# Side-chain changes in a minibinder against a DUF6957 protein

The target is a DUF6957 domain-containing protein from Pseudomonadaceae: MKDLNAVTEMLYGPGEPMSGSLMTNEEALVFAHEHLRREQFCLVRGWIWLDLDVTDAQRAVLAKTRRQPVMIYAHTVVYDSARRWDAGDFVRTSPLHRFDEGFLFKTYNTTYVLLGDGVRKRVALETIGRIF

The starting design is a 94-residue minibinder: QSRNFEGLTPAERRKENFLTAMMIYLLMEGDYPDVPQVSIYGFEDFEEFENSPEFQRFTPEGQKQLRKFMAEVEKIEDVDEDLAREILAEVIQQ

The predicted pose of the binder on its target:
Amino acid sequence: MKDLNAVTEMLYGPGEPMSGSLMTNEEALVFAHEHLRREQFCLVRGWIWLDLDVTDAQRAVLAKTRRQPVMIYAHTVVYDSARRWDAGDFVRTSPLHRFDEGFLFKTYNTTYVLLGDGVRKRVALETIGRIF
Amino acid sequence: QSRNFEGLTPAERRKENFLTAMMIYLLMEGDYPDVPQVSIYGFEDFEEFENSPEFQRFTPEGQKQLRKFMAEVEKIEDVDEDLAREILAEVIQQ
Repeated sequence: MKDLNAVTEMLYGPGEPMSGSLMTNEEALVFAHEHLRREQFCLVRGWIWLDLDVTDAQRAVLAKTRRQPVMIYAHTVVYDSARRWDAGDFVRTSPLHRFDEGFLFKTYNTTYVLLGDGVRKRVALETIGRIF
Repeated sequence: QSRNFEGLTPAERRKENFLTAMMIYLLMEGDYPDVPQVSIYGFEDFEEFENSPEFQRFTPEGQKQLRKFMAEVEKIEDVDEDLAREILAEVIQQ
């Protein structure tokens, strides 16, 4: 088992500042209803852009499904269009498929709208697994 | 990053395989509608998890998919992250 200190560092430790959308929660809902209506979407705050520490072989496996070794952990769900999570819940995403407009983090299942400022970190896969 | 399996008891090996497989499942499928946000580190193996309230939070479809995945994982003596991904990809393509 990996040290719980690594999980604490991932969730609460420092990281490289990264900007998301400046939309308010209300503006983001309007935006999502206008532009993401055909998609499942999730508005999040307090997000962490996680670059996954992967081997070349692991990267190749992700590439076969057109995914990148990046995930988001967000401390706060603002709104989930499919009501999978309640407001205030945390969320972790599956790996990134496409990142649009500098704040639309798209997985194969959901477009995550990254609201406000976040942080960017590098993390080992097993560290992420400990928060499940 | 696979764990070192040398010197593990059968029970410890089952736990490590379970945790590796579940980690991969949740990382790869964790934002599908059928998969809840759950904690796995309190469990010793899939049998314990399957009998837990956490497993009941999965939809029937999610439970079926996870059972199918874990059945394949349990055929393998040592499951690392790469092998877990390959198995999961096979199960999902069905």

The site on the target combines a helical stretch from Gln58 to Thr65, a largely nonpolar patch from Leu125 to Phe132, and loops bearing Arg67, Trp85, Ser94 and Asn109. The structures and binding effects described here are plausible, but all are computed and none is measured.

## Methionine 28 to isoleucine, tyrosine 41 to arginine

Changing binder methionine 28 to isoleucine and tyrosine 41 to arginine is predicted to be deleterious. These positions lie in helix 1 and a loop, respectively. Neither the start nor this candidate docks convincingly, so contacts offer no explanation.

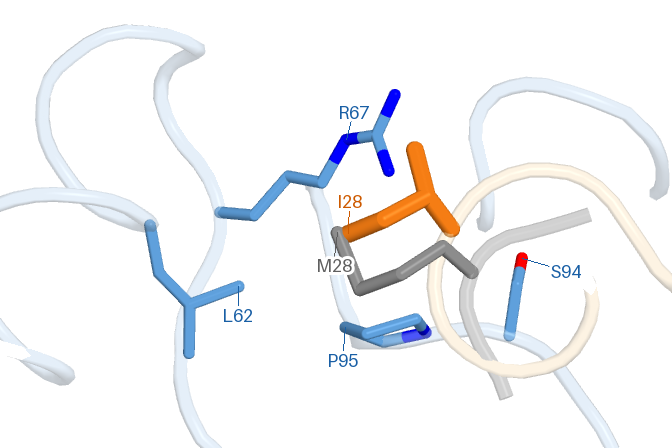
Methionine 28 to isoleucine, with the old side chain gray, the new one orange, and target Leu62, Arg67, Ser94 and Pro95 blue. These views use one predicted model apiece and draw its polar contacts as dashes; only those that persist from model to model count as bonds in the text.

## Tyrosine 32 to serine

Tyrosine 32 to serine is predicted to stabilize the complex greatly. The binder now takes a defined position, with Ser32, in a loop, against target Asn109. Perhaps the smaller side chain lets the loop settle where a ring cannot fit. This becomes the best design so far.

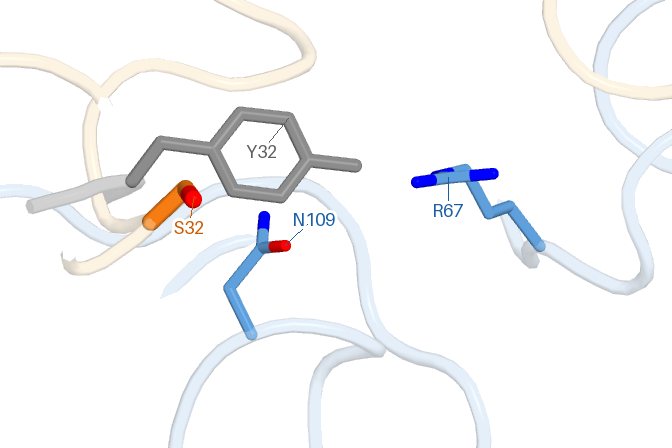
Tyrosine 32 to serine, beside target Arg67 and Asn109.

## Arginine 85 to tyrosine

On the Ser32 background, arginine 85 to tyrosine is predicted to destabilize the complex. Arg85, in helix 5, rests against target Leu125; the ring keeps that contact and adds target Val61. The extra packing leaves the setback unexplained, and arginine stays.

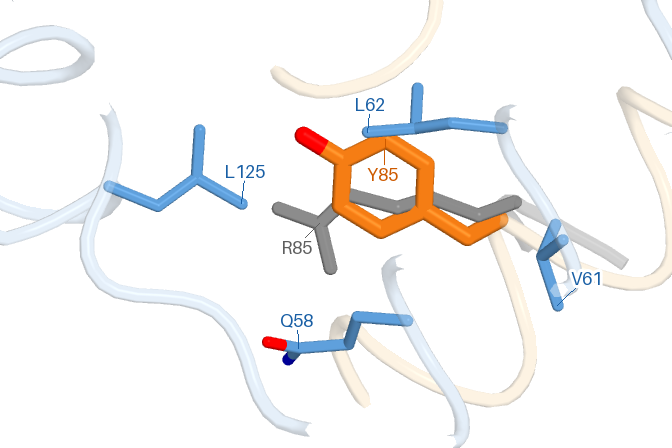
Arginine 85 to tyrosine, with target Gln58, Val61, Leu62 and Leu125.

## Glutamate 29 to glutamine

A strongly deleterious effect is predicted for glutamate 29 to glutamine. Glu29, in helix 1, forms a salt bridge with target Arg67, and with the amide the binder has no reliable placement. Since the side chains are similar in size, the lost charge is the likely cause.

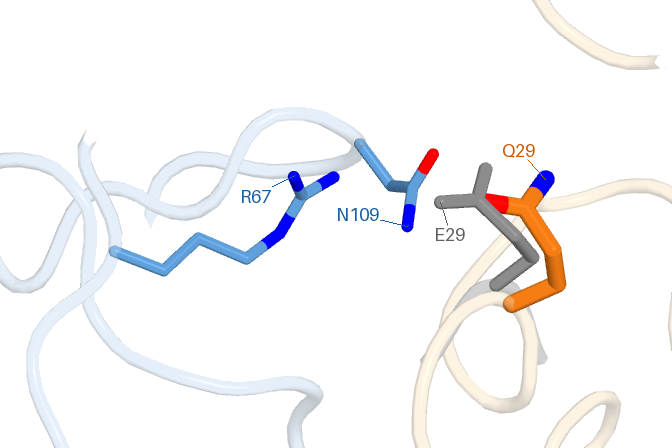
Glutamate 29 to glutamine, near target Arg67 and Asn109.

## Aspartate 31 to methionine

Aspartate 31 to methionine is predicted to destabilize the complex severely. From its loop, Asp31 hydrogen-bonds to target Ser94, Thr107, Asn109 and Tyr112, while its backbone bonds to target Arg84 and Thr110. Methionine cannot reproduce the carboxylate's network, which probably explains why docking becomes uncertain.

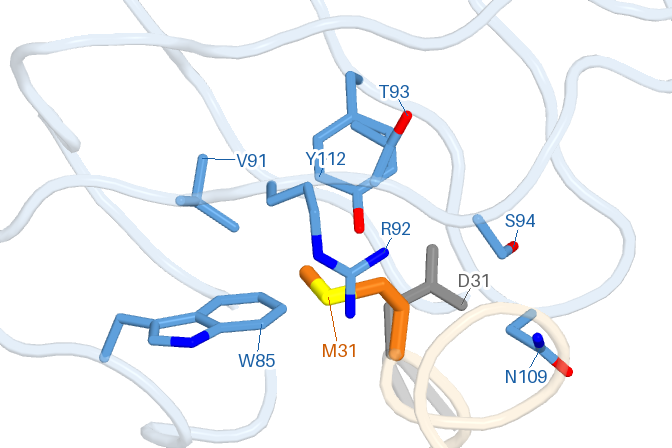
Aspartate 31 to methionine, overlaid on the earlier design's pose, among target Trp85, Ser94, Asn109 and Tyr112.

## Methionine 28 to phenylalanine

The candidate with methionine 28 changed to phenylalanine is predicted to destabilize the complex. Both side chains lie against target Leu62, Arg67 and Pro95, and Phe28 adds a backbone hydrogen bond to target Asn109. No lost contact accounts for the result, though flexible methionine may fit this surface better.

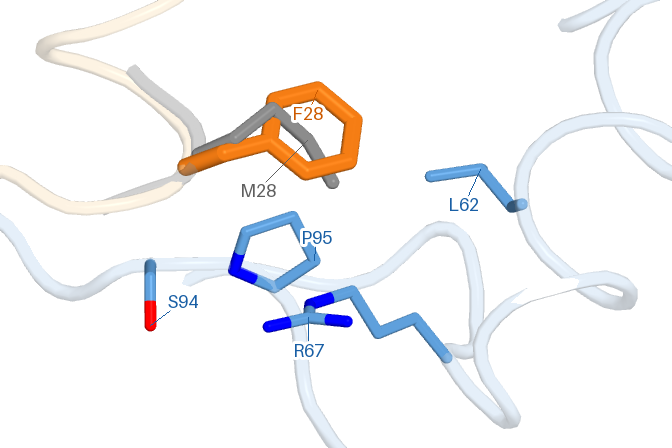
Methionine 28 to phenylalanine, with target Leu62, Arg67, Ser94 and Pro95.

## Isoleucine 92 to tyrosine

Isoleucine 92 to tyrosine is predicted to be roughly neutral. This helix 5 position keeps its contact with target Thr65 and gains target Arg67, while binder Met23 loses touch with target Phe132. Gain and loss may cancel, and Ile92 is retained.

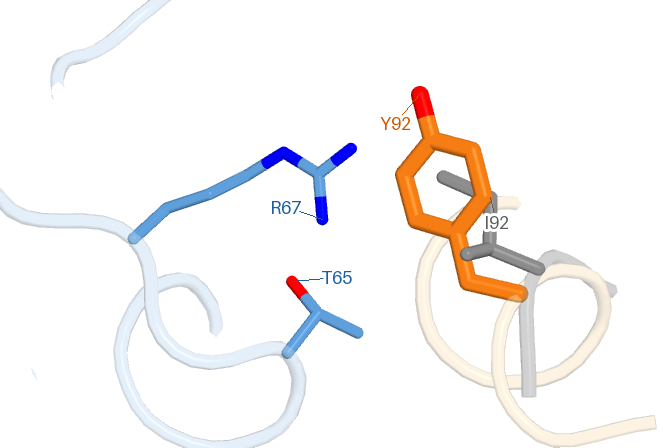
Isoleucine 92 to tyrosine, beside target Thr65 and Arg67.

## Methionine 28 to threonine, arginine 85 to tryptophan

Together, methionine 28 to threonine and arginine 85 to tryptophan are predicted to be deleterious. The short Thr28 loses target Leu62 and only grazes Arg67 and Pro95, whereas Trp85 spreads from target Leu125 onto Gln58, Val61 and Leu62. Elsewhere, binder Leu27 gains target Met71, and binder Glu90 loses its salt bridge to target Lys64. Either change could be responsible.

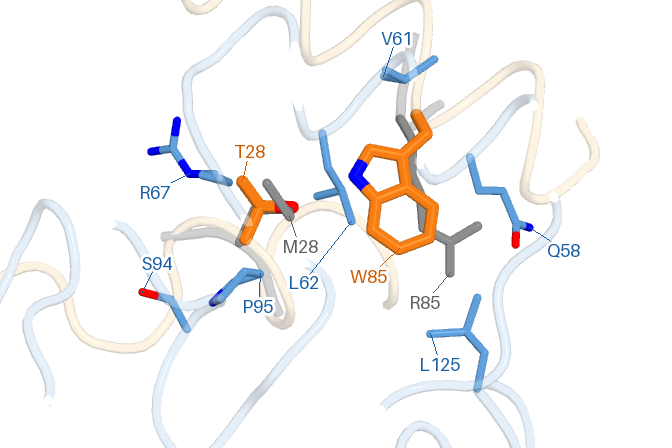
Methionine 28 to threonine and arginine 85 to tryptophan, with target Val61, Leu62, Arg67, Pro95 and Leu125.

## Methionine 28 to leucine, isoleucine 92 to alanine

Pairing methionine 28 to leucine with isoleucine 92 to alanine is predicted to destabilize the complex sharply. No dependable binding mode remains. Branched leucine may fit poorly at target Leu62 and Pro95, or alanine may fall short of target Thr65; the effects cannot be separated.

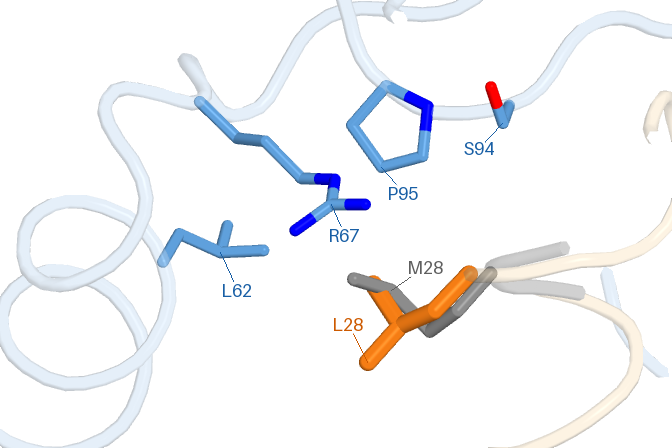
Methionine 28 to leucine, near target Leu62, Arg67, Ser94 and Pro95.

## Glutamates 29 and 90 to glutamine

Converting both glutamate 29 and glutamate 90 to glutamine is predicted to be highly deleterious. The charges that pair with target Arg67 and Lys64, respectively, are gone, as is any clear placement. Gln29 alone already does this, so we learn little about Glu90.

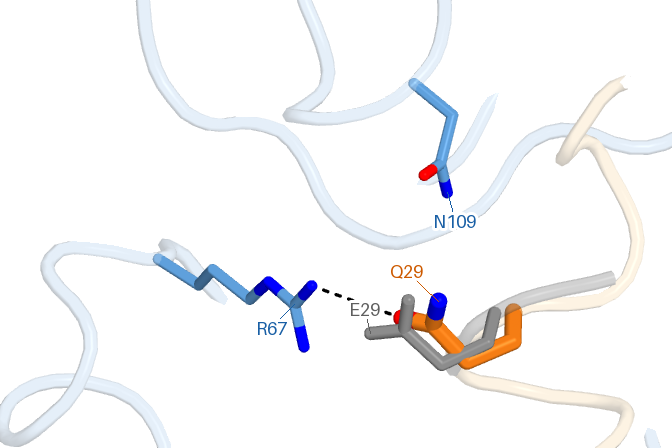
Glutamate 29 to glutamine, with target Arg67 and Asn109.

## Proline 33 to aspartate, arginine 85 to isoleucine

The prediction for proline 33 to aspartate with arginine 85 to isoleucine is essentially neutral. Where the loop's Pro33 leans on target Gln40, aspartate hydrogen-bonds to it and forms a salt bridge with target Arg84. Ile85 trades target Leu125 for Gln58 and Val61. Among other shifts, binder Leu27 leaves target Ile128 and Phe132 for Met71, and binder Asp31 loses its backbone bond to target Thr110. The interface seems to rearrange without net gain, and neither change is kept.

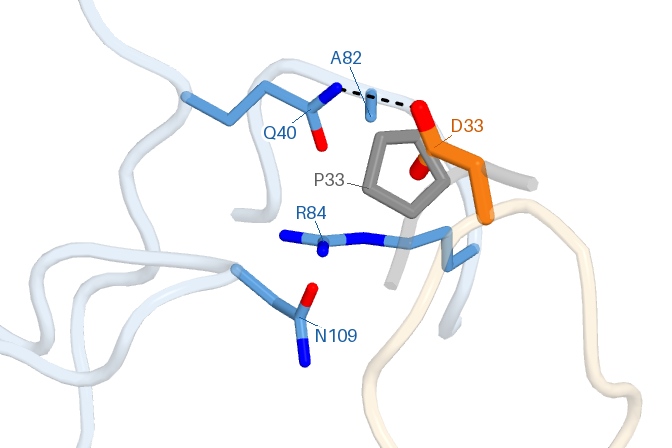
Proline 33 to aspartate, near target Gln40 and Arg84.

## Glutamine 37 to leucine

Glutamine 37 to leucine is predicted to destabilize the complex greatly. Gln37 sits in a loop against target Trp85, and with leucine the binder's position becomes uncertain. That contact alone does not explain so large an effect; the loop may need a polar residue here.

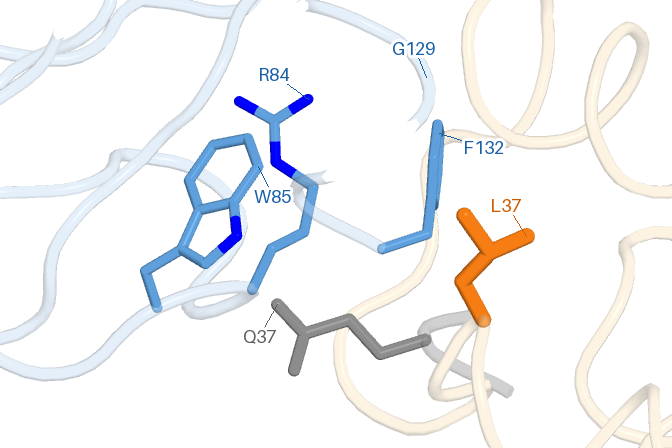
Glutamine 37 to leucine, overlaid on the earlier design's pose, with target Arg84, Trp85, Gly129 and Phe132.

## Aspartate 31 to tyrosine, serine 32 to asparagine

Aspartate 31 to tyrosine plus serine 32 to asparagine is predicted to be severely deleterious. Both enlarge residues that touch target Asn109, and the candidate no longer docks convincingly. Losing the Asp31 hydrogen bonds could suffice, judging from the methionine variant, but Asn32 may contribute.

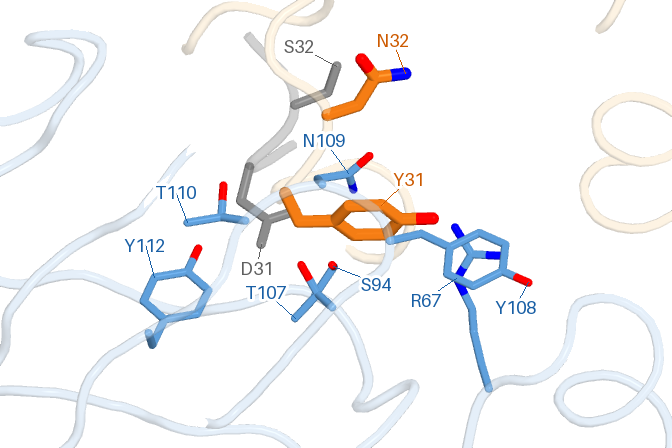
Aspartate 31 to tyrosine and serine 32 to asparagine, overlaid on the earlier design's pose, with target Ser94, Thr107, Asn109 and Tyr112.

## Glutamate 29 to glutamine, glutamine 93 to arginine

A large destabilization is predicted when glutamate 29 to glutamine accompanies glutamine 93 to arginine. In the best design so far, Glu29 pairs with target Arg67 and Gln93 hydrogen-bonds to the backbone of target Lys64. This candidate has no settled placement, so Arg93 does not rescue Gln29, and its own effect is unknown.

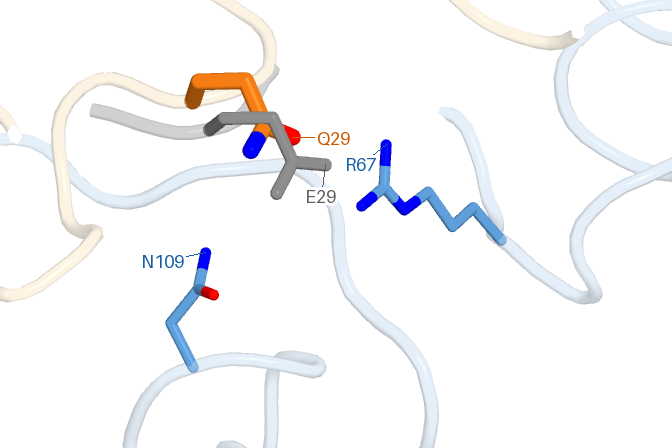
Glutamate 29 to glutamine, beside target Arg67 and Asn109.

## Glutamine 37 to serine

Shortening glutamine 37 to serine is predicted to leave stability about the same. Serine gives up target Trp85 and finds no consistent partner, which suggests that this contact is dispensable and that leucine's problem lies elsewhere. The change is not carried forward.

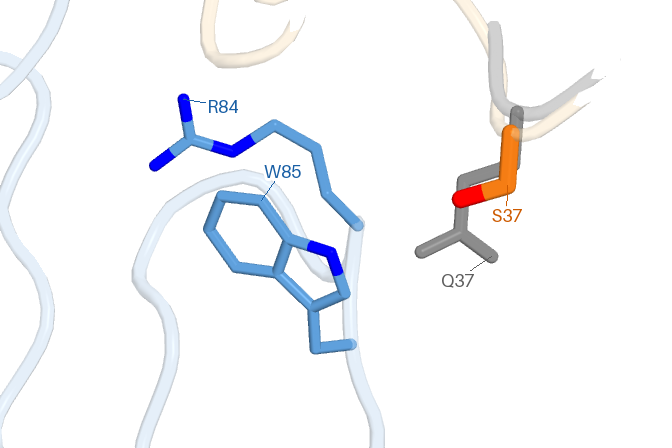
Glutamine 37 to serine, near target Arg84 and Trp85.

## Methionine 23 to lysine, glutamine 37 to threonine

Methionine 23 to lysine with glutamine 37 to threonine is predicted to be beneficial, and both are kept. In helix 1, Lys23 lies against target Gly129 and Phe132 as methionine does, presumably through its aliphatic stem. Thr37 stays polar but, unlike glutamine, only brushes target Trp85. The contacts do not explain the gain, and neither change can be credited alone.

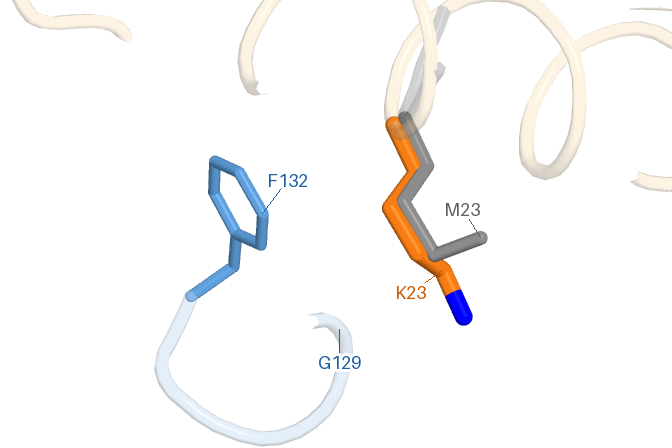
Methionine 23 to lysine, beside target Gly129 and Phe132.

## What this target wants from a binder

The best design overall carries Lys23, Ser32 and Thr37, and is predicted to form a far more stable complex than the start: QSRNFEGLTPAERRKENFLTAMKIYLLMEGDSPDVPTVSIYGFEDFEEFENSPEFQRFTPEGQKQLRKFMAEVEKIEDVDEDLAREILAEVIQQ

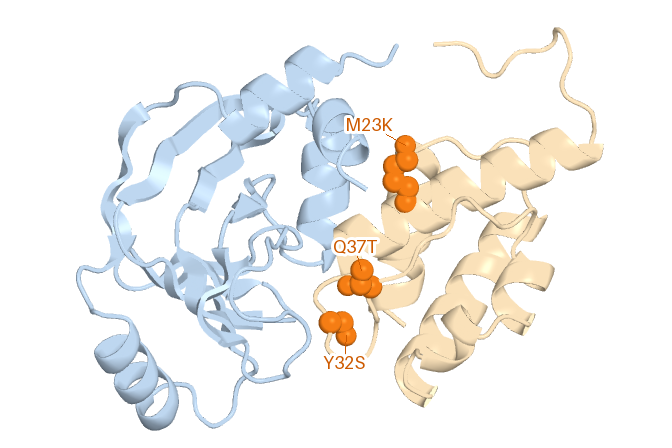
The whole final complex, with the target pale blue, the binder pale orange and side chains that differ from the start as orange spheres.

The predictions favor an acidic anchor around the end of binder helix 1: Glu29 paired with target Arg67, and Asp31 bonded to target Ser94, Thr107, Asn109 and Tyr112. Beside it, they favor a small serine at 32 and a flexible methionine at 28. Binder Lys23, Leu26 and Leu27 cover target Phe132, and position 37 does best with a polar side chain.

Helix 5 supplies the other part of the modelled interface, with binder Arg85 on target Leu125, Ile92 on target Thr65, and Glu90 and Gln93 engaging target Lys64, although their individual importance is less clear.

The predictions argue against neutralizing Glu29, replacing Asp31, or placing tyrosine at 32 or leucine at 37. Aromatic rings at 28, 85 and 92 add contacts without any predicted benefit, so touching more of this target is not enough reason to keep a change.